# A minibinder's helix and strand against a condensation domain protein

The target was a condensation domain-containing protein from Micromonosporaceae, possibly a single domain of it: MTASTGGSVREWLAARRPAAIPRRSEPEPRASSAQQRMWFEDRYRTEIDPSLPGYASPHAVRMTGPLDVAALESAFGAVLARHETLRTTFTTRDGTLYQRINPPGPVDVRVDPVPDEAGLRTALAAAISEPLDLVRGPILRARLFRLSDTEHVLLVVVHHIATDGWSMDILFRELT

The starting design was a minibinder of 69 residues: MRRRVRIRLEEKKPPSPSSRRVLFFLLDIFLRVPLSSSSSSTYTVDAWSLDDDDGDDAVLYRLTIEIEN

Backbone model:
Amino acid sequence: MTASTGGSVREWLAARRPAAIPRRSEPEPRASSAQQRMWFEDRYRTEIDPSLPGYASPHAVRMTGPLDVAALESAFGAVLARHETLRTTFTTRDGTLYQRINPPGPVDVRVDPVPDEAGLRTALAAAISEPLDLVRGPILRARLFRLSDTEHVLLVVVHHIATDGWSMDILFRELT
Amino acid sequence: MRRRVRIRLEEKKPPSPSSRRVLFFLLDIFLRVPLSSSSSSTYTVDAWSLDDDDGDDAVLYRLTIEIEN
């Protein structure tokens, strides 16, 4: 089904059943008060005073043990599908800020080898310095660095606008 | 052969609330990754924030996954 905005081919393919009208009453709902604040702070920093602290948050995970990259991609995709705010970009119309909730897309986690801890630090710094774009996206960037077959570092840089309203789902379901 | 999976999460250093949310998101990803070992193994996942001004890679959370066959 074609969304009211005419979405991408990927968007159409994701709606396997006849996608009636989008599940929410407005295809592009108004941004929340918190989103509006963080949007304007981000624009102010970008356009007026870049010395202000960034609103993107870099975090890393070091994984020791064998890693199945395809399984990681699949798990990443599943979590992104649950979290609309990680797939939300923003647009203004007539001075009002609106959310654009994009459909889940395929996740392709490119593996970048690094030779040692110093190389890792350099690669992390470079990836962190790339800007996030609240209008065009992405608002979340992920990079996977390989130190060895059993040691990897996943970097995620995400804009605070996407995480500030998160409900803390219980991540550790009882798996025993 | 029956697998047992033990999962332990340690908070090594308290994170800011915003970092905690992102770190739990990251750990959730790894709880969904099927670990493809046919023998007993231990996986360690250390998570940290990179916006720390001191530049140290201080681990905030350690997730340990033990698989026993």

The binder's helix lay in a largely hydrophobic groove between the target's sheet and helices, lined by Val61, Met63, Leu72, Phe76 and Val79, with His59, Thr163 and Met168 toward one end. Alongside, the binder's second strand paired through backbone hydrogen bonds with the target from Pro58 to Thr64.

All structures and binding outcomes here were computed, not measured. Each step changed binder residues in the best design so far and was judged against that design.

## The groove and the paired strand

Step 1 put lysine in place of Ser19, tyrosine in place of Leu23 and serine in place of Thr44. Ser19 had hydrogen-bonded to the target's His59, Leu23 had rested against the same histidine, and Thr44 had paired with target Thr64. The variant was a much poorer predicted binder. Ser44 kept the pairing, but Lys19 made no hydrogen bond and Tyr23 had no lasting contact, suggesting that longer or bulkier side chains fitted badly around His59.

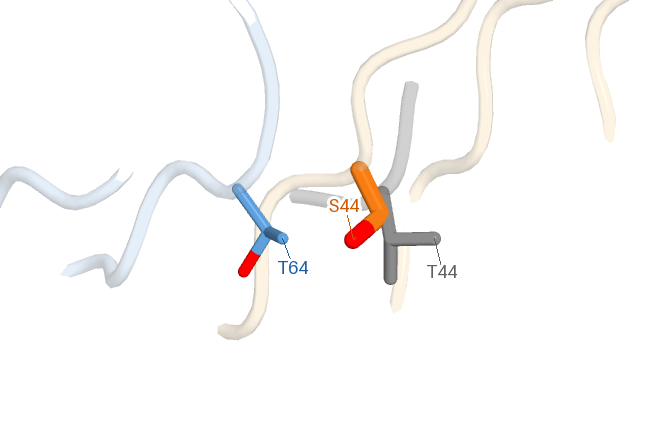
Serine in place of Thr44 beside target Thr64, with the old side chain gray, the new one orange and target residues blue, as in all the close-ups. Here and below, any dashes link polar atoms that lie close in one sampled model; the text goes by what most predictions agree on, which may be fewer bonds.

In step 2, glutamate replaced Phe30, which had touched the target's Val61, Met63, Leu72 and Leu154, and serine replaced Asp46, which had paired with target Arg62. A poorer predicted binder resulted. The pairing survived, but Glu30 reached only Val61. Placing a carboxylate among hydrophobic side chains was a likely cost.

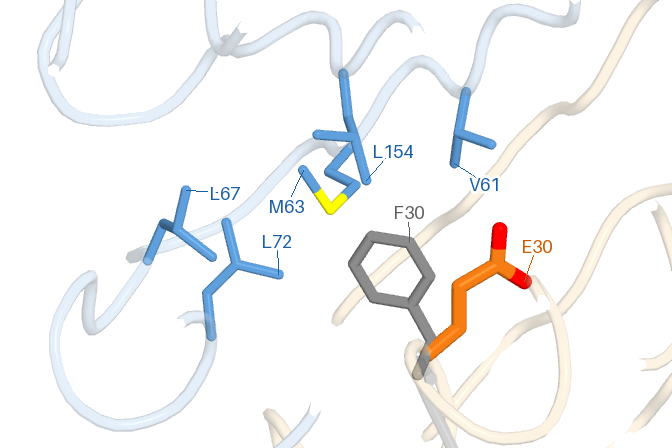
Glutamate in place of Phe30, with target Val61, Met63, Leu72 and Leu154.

Step 3 introduced methionine in place of Ile7, which had no regular target contact, and aspartate in place of Val45, which had lain against the target's Val61 and Met63. This was a far poorer predicted binder, and its position on the target could not be modelled reliably. Aspartate was the likelier cause, since it forms strands poorly and would bring charge into a nonpolar patch.

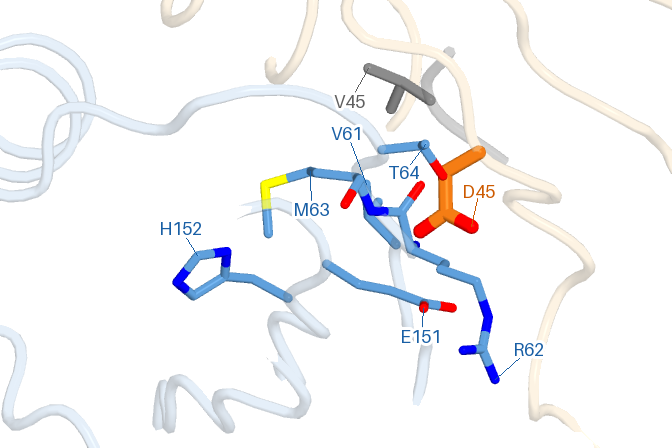
Aspartate in place of Val45, overlaid on the earlier design's pose, with target Val61, Arg62, Met63 and Thr64.

Step 4 placed lysine at Pro34, which had touched the target's Ala71, and serine at Thr42, which had grazed target Thr64. Together they made a much poorer predicted binder. Neither new residue held a contact. Lysine may have been ill suited to this nonpolar end of the groove, though the small contacts lost hardly explained so large a decline.

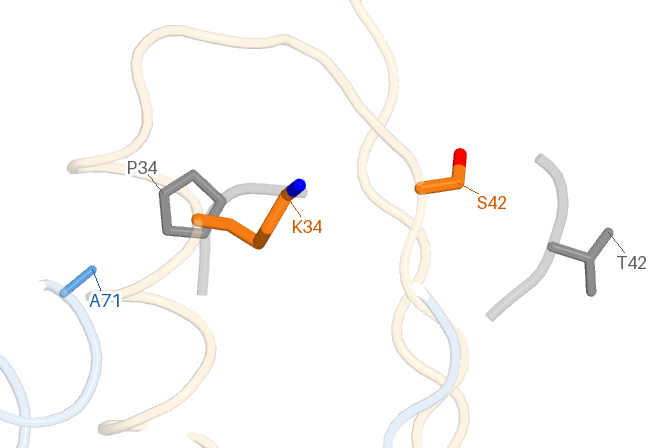
Lysine in place of Pro34 and serine in place of Thr42, with target Ala71.

Step 5 shortened two side chains, with valine in place of Ile29 and alanine in place of Tyr43. Ile29 had met the target's Ala75, Phe76 and Val79, while Tyr43 had covered its Gly65 and Pro66. The design emerged a much poorer predicted binder. Val29 retained Phe76 and Val79, but Ala43 no longer reached the loop, and the binder's Ser19 and Leu23 lost hold of target His59. Removing the ring plausibly loosened the fit.

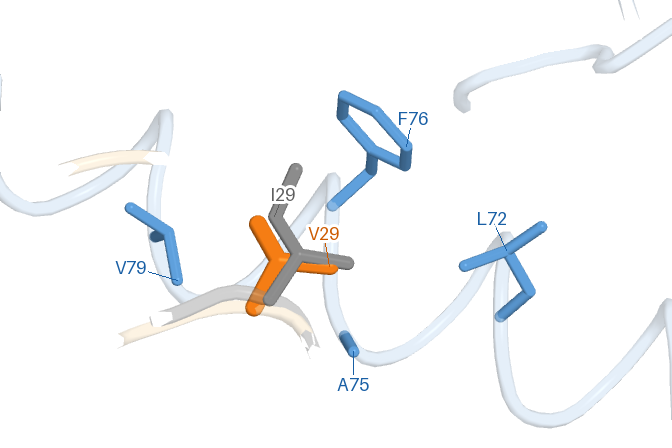
Valine in place of Ile29, with target Leu72, Ala75, Phe76 and Val79.

Step 6 tried histidine in place of Tyr43, on that same target loop, and isoleucine in place of Ala47, which had brushed the target's Ala60 and Val61. The pair gave a poorer predicted binder. His43 touched Gly65 and hydrogen-bonded to the backbone of Pro66, and Ile47 leaned on Val61. The new bond may not have replaced tyrosine's broad cover of the proline, or isoleucine may have crowded the strand.

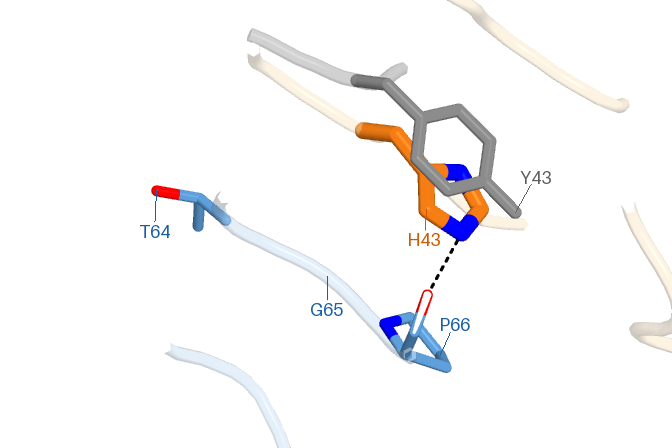
Histidine in place of Tyr43, with target Thr64, Gly65 and Pro66.

## The flanks of the helix

Step 7 put leucine in place of Arg21 and phenylalanine in place of Asp51. Arg21 had hydrogen-bonded to the backbone of the target's Thr163 and lain against its Trp166 and Met168; Asp51 had skimmed target Ser57 and Pro58. The result was a far poorer predicted binder. Leu21 met target Thr163 and Leu171, and Phe51 found target Ile128, but the hydrogen bonds from binder positions 19 and 21 vanished. Added hydrophobic contact apparently could not compensate.

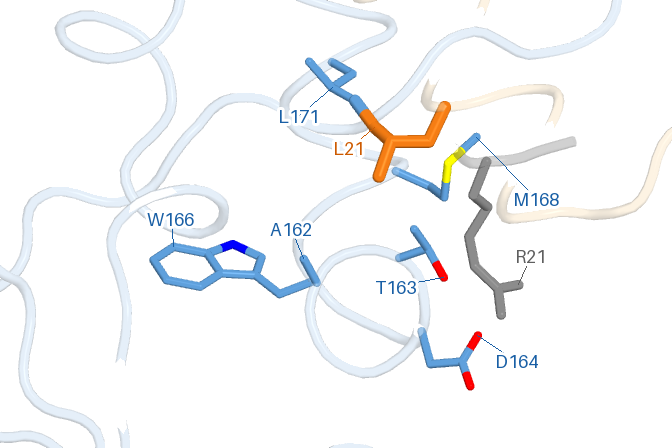
Leucine in place of Arg21, with target Thr163, Trp166, Met168 and Leu171.

In step 8, methionine replaced Leu31, aspartate replaced Arg32 and glutamine replaced Thr44. Leu31 had grazed the target's Leu171 and Leu175, and Thr44 had paired with its Thr64. Arg32 had lain across target Ala75 and Val79, near the similarly charged Arg82. Although the charge was reversed, this was a poorer predicted binder. Gln44 kept the pairing, Met31 made no stable contact, and Asp32 touched only Ala75. Arginine's long nonpolar stem may have outweighed any repulsion.

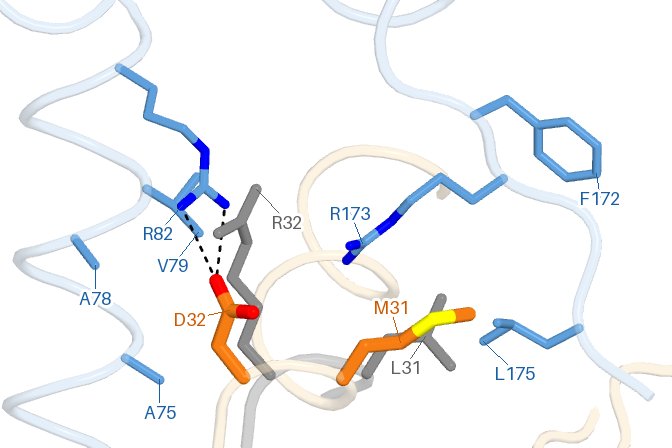
Aspartate in place of Arg32 and methionine in place of Leu31, with target Ala75, Val79, Arg82 and Leu175.

Step 9 combined arginine in place of Leu9, tyrosine in place of Asp28 and threonine in place of Asp46. Leu9 had made no consistent target contact, Asp28 had formed a salt bridge with the target's Arg82 and touched its Leu171, and Asp46 had paired with its Arg62. A much poorer predicted binder followed, with no dependable model of the complex. Tyrosine could not preserve the salt bridge, but Arg9 might equally have disturbed the binder's fold.

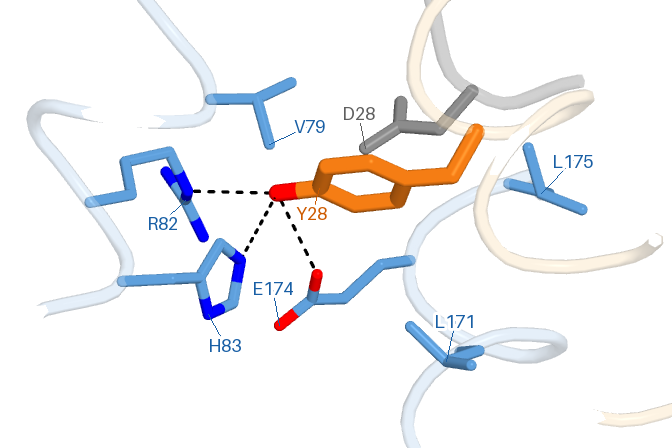
Tyrosine in place of Asp28, with target Val79, Arg82 and Leu171.

Step 10 set lysine in place of Leu23, beside the target's His59, and phenylalanine in place of Leu26, which had touched target His59, Val61 and Val156. The variant proved a far poorer predicted binder. Phe26 added target Leu154 to those contacts, but Lys23 held none and the binder's Ser19 lost His59. The ring may have wedged the helix out of position, or lysine may have been a poor neighbour for the histidine.

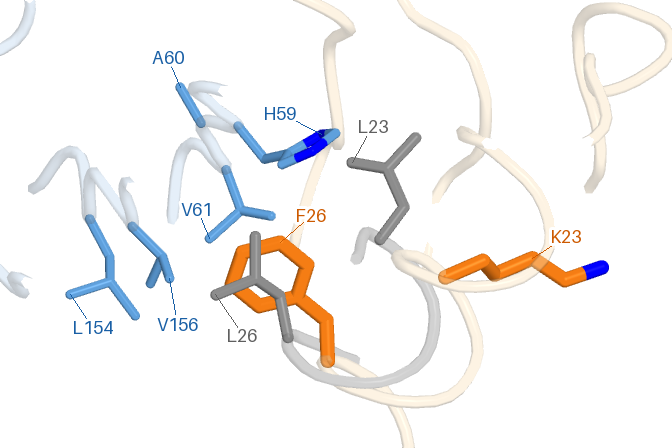
Phenylalanine in place of Leu26 and lysine in place of Leu23, with target His59, Val61, Leu154 and Val156.

## The ends and middle of the helix

Step 11 put arginine in place of Ser18, which had just reached the target's His160, and phenylalanine in place of Pro34, which had touched its Ala71. This was a better predicted binder and became the best design so far. Arg18 lay against His160 and formed a salt bridge with target Asp164, while Phe34 settled on target Met63. Either end of the helix could have supplied the gain; a hydrophobic ring seemed to suit position 34 better than lysine had.

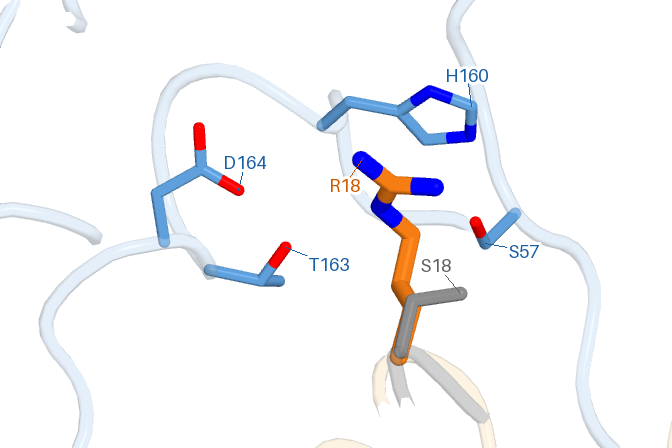
Arginine in place of Ser18, with target Ser57, His160, Thr163 and Asp164.

With Arg18 and Phe34 carried forward, step 12 tried arginine in place of Phe24, valine in place of Ile29 and phenylalanine in place of Trp48. Phe24 had lightly touched the target's Met168 and Phe172, and Ile29 its Phe76 and Val79 more fully. Trp48 had paired with target Ala60 and covered Ala60, Val61 and Arg62. The combination was a much poorer predicted binder. Val29 added target Ala75, but Arg24 only brushed target Ile170, and Phe48 kept Ala60 alone. Reduced aromatic cover probably contributed.

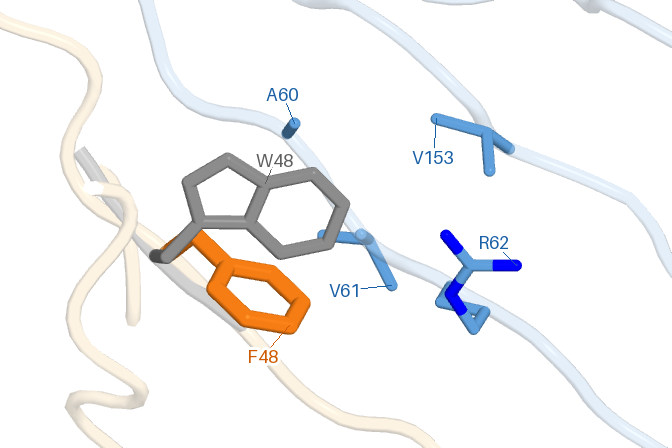
Phenylalanine in place of Trp48, with target Ala60, Val61, Arg62 and Val153.

Step 13 paired valine in place of Ile29, against the target's Phe76 and Val79, with glutamate in place of Asp28, which now touched only target Leu171. The design was about as good a predicted binder as before and was not retained. Glu28 met Val79 and formed a salt bridge with target Arg82, while Val29 again added target Ala75. Valine appeared tolerable here, although glutamate could have masked a small cost.

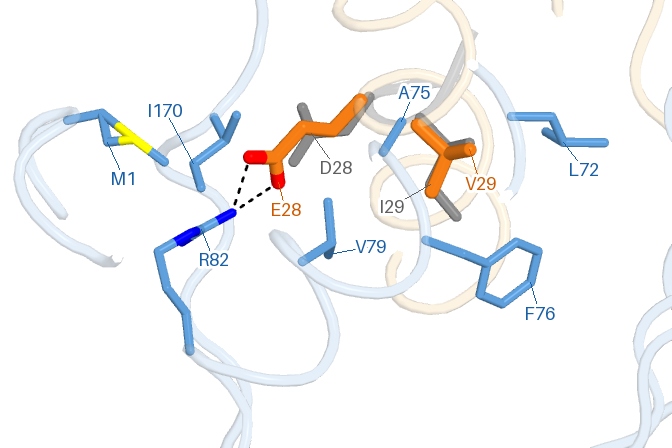
Glutamate in place of Asp28 and valine in place of Ile29, with target Ala75, Phe76, Val79 and Arg82.

Step 14 kept Ile29 and repeated arginine in place of Phe24, near the target's Met168 and Phe172, and phenylalanine in place of Trp48, over its Ala60 to Arg62. It yielded a poorer predicted binder. Arg24 lay against Met168 and Phe172, whereas Phe48 again lost Val61 and Arg62, which pointed toward the smaller ring. The decline was milder than in step 12, so valine at 29 had apparently added to the cost there.

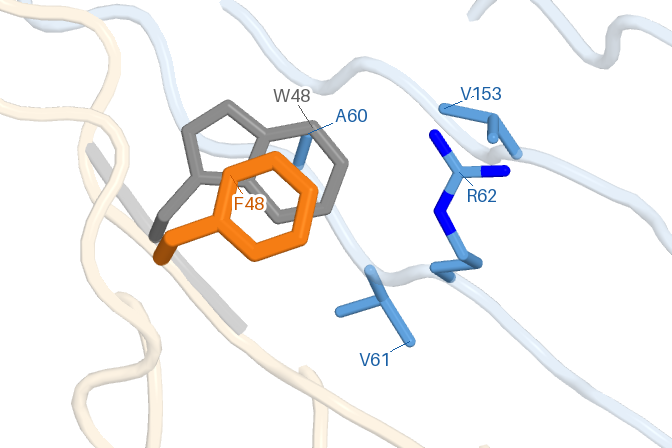
Phenylalanine in place of Trp48, with target Ala60, Val61, Arg62 and Val153.

In step 15, alanine replaced Leu9, which by now touched the target's Phe172, and leucine replaced Ile29, on its Phe76 and Val79. These changes produced a poorer predicted binder. Ala9 fell out of contact, and Leu29 shifted toward target Leu72 and Ala75, keeping Phe76 but losing Val79. Leucine's different branching or the loss of bulk at position 9 could have been responsible.

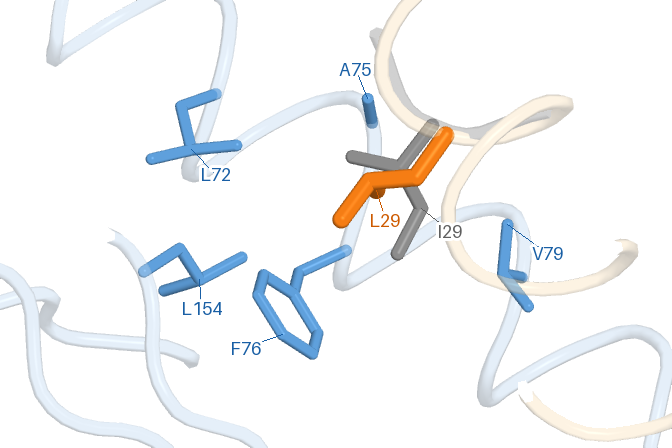
Leucine in place of Ile29, with target Leu72, Ala75, Phe76 and Val79.

## Around His59 and the rim of the groove

Step 16 put glutamate in place of Arg18, isoleucine in place of Leu23 and alanine in place of Phe30. Arg18 had engaged the target's His160 and Asp164, Leu23 its His59, and Phe30 its Val61, Met63, Leu72 and Leu154. A better predicted binder emerged, and all three changes were carried forward. Glu18 hydrogen-bonded to target Ser57 and His160, Ile23 stayed on His59, and Ala30 only grazed Met63. The binder's Phe25 gained target Val156, and its Leu26 gained target Ala60 and Leu154. Alanine may have let the helix settle without burying a charge, as glutamate would have in step 2, but no change was tested alone.

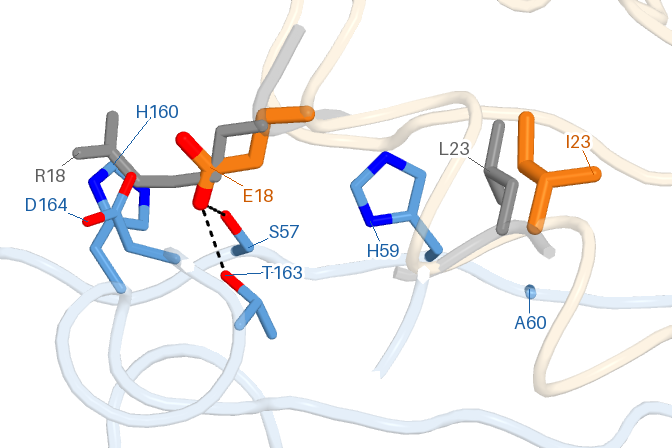
Glutamate in place of Arg18 and isoleucine in place of Leu23, with target Ser57, His59, His160 and Asp164.

Step 17 introduced lysine in place of Arg21 and tyrosine in place of Phe24. Both old residues had touched the target's Met168, and Arg21 had bonded to the backbone of its Thr163. The variant was neither a better nor a poorer predicted binder to any clear degree, and was set aside. Lys21 hydrogen-bonded to target Thr163 and Asp164, while Tyr24 spread over Met168, Leu171 and Phe172. Keeping a charged donor and an aromatic ring seemed sufficient.

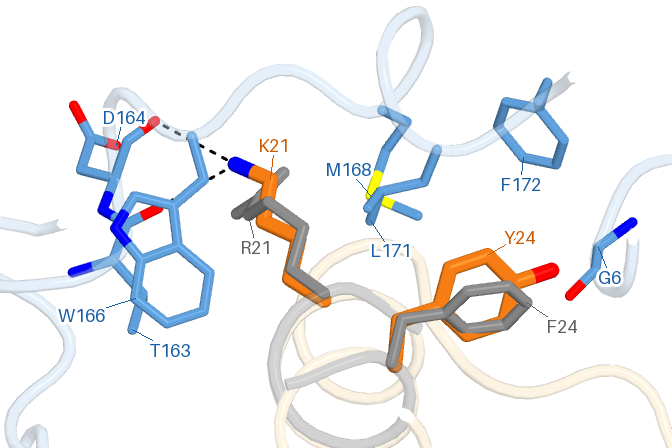
Lysine in place of Arg21 and tyrosine in place of Phe24, with target Thr163, Asp164, Met168, Leu171 and Phe172.

Step 18 placed asparagine at Arg32 and lysine at Ala47. Arg32 had rested on the target's Arg16, Ala75 and Val79, close to the positive charges of Arg16 and Arg82; Ala47 had skimmed target Ala60 and Val61. This was a much poorer predicted binder. Asn32 held no contact, and Lys47 pressed on target His59, Ala60 and Val61, while the binder's Ser19 and Ile23 lost His59. Lysine may have displaced them, and shortening position 32 again gave up packing.

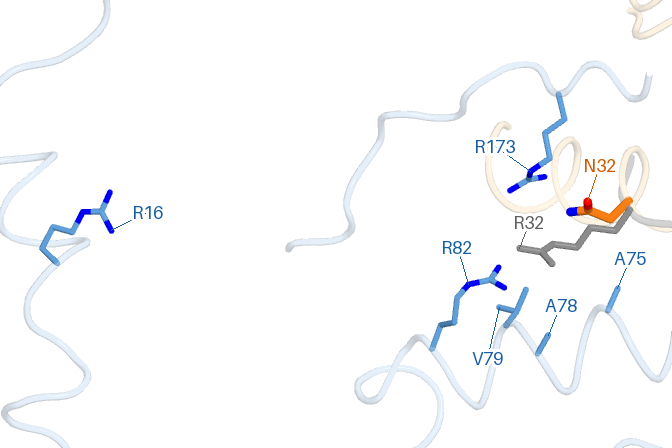
Asparagine in place of Arg32, with target Arg16, Ala75, Val79 and Arg82.

## What the target favored

The best design overall came from step 16. It carried Glu18, Ile23, Ala30 and Phe34, had a confidently modelled interface, and was a far better predicted binder than the starting design.

Its sequence was: MRRRVRIRLEEKKPPSPESRRVIFFLLDIALRVFLSSSSSSTYTVDAWSLDDDDGDDAVLYRLTIEIEN

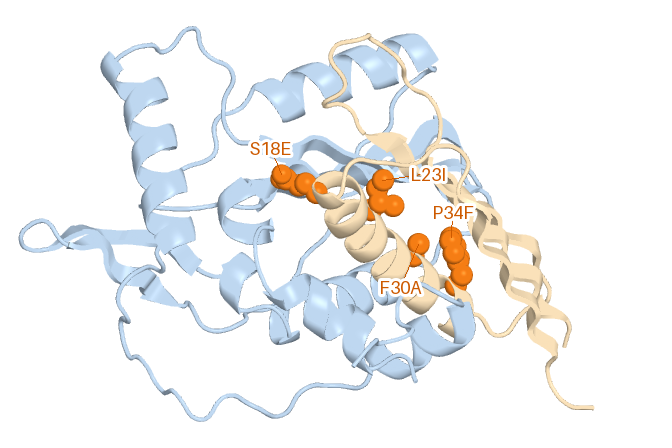
The final complex, with the target pale blue, the binder pale orange and side chains that differ from the start shown as orange spheres.

The predictions favored a hydrophobic helix face, with the binder's Val22, Phe25, Leu26, Ile29, Val33 and Phe34 in the groove and room for a small residue at 30. Polar residues anchored one end: Glu18 at the target's Ser57 and His160, Ser19 at its His59, and arginine or lysine at 21 on its Thr163 backbone. Position 23 suited a branched aliphatic side chain, and 32 the long reach of arginine. Along the paired strand, the favored pattern was Tyr43 over the target loop, nonpolar Val45, small Ala47 and broad Trp48.

Because changes came in groups, these preferences remained inferences. The predictions argued against charge at binder positions 30, 34 and 45, smaller side chains at 32, 43 and 48, and bulk that crowded the target's His59, even when it brought new contacts.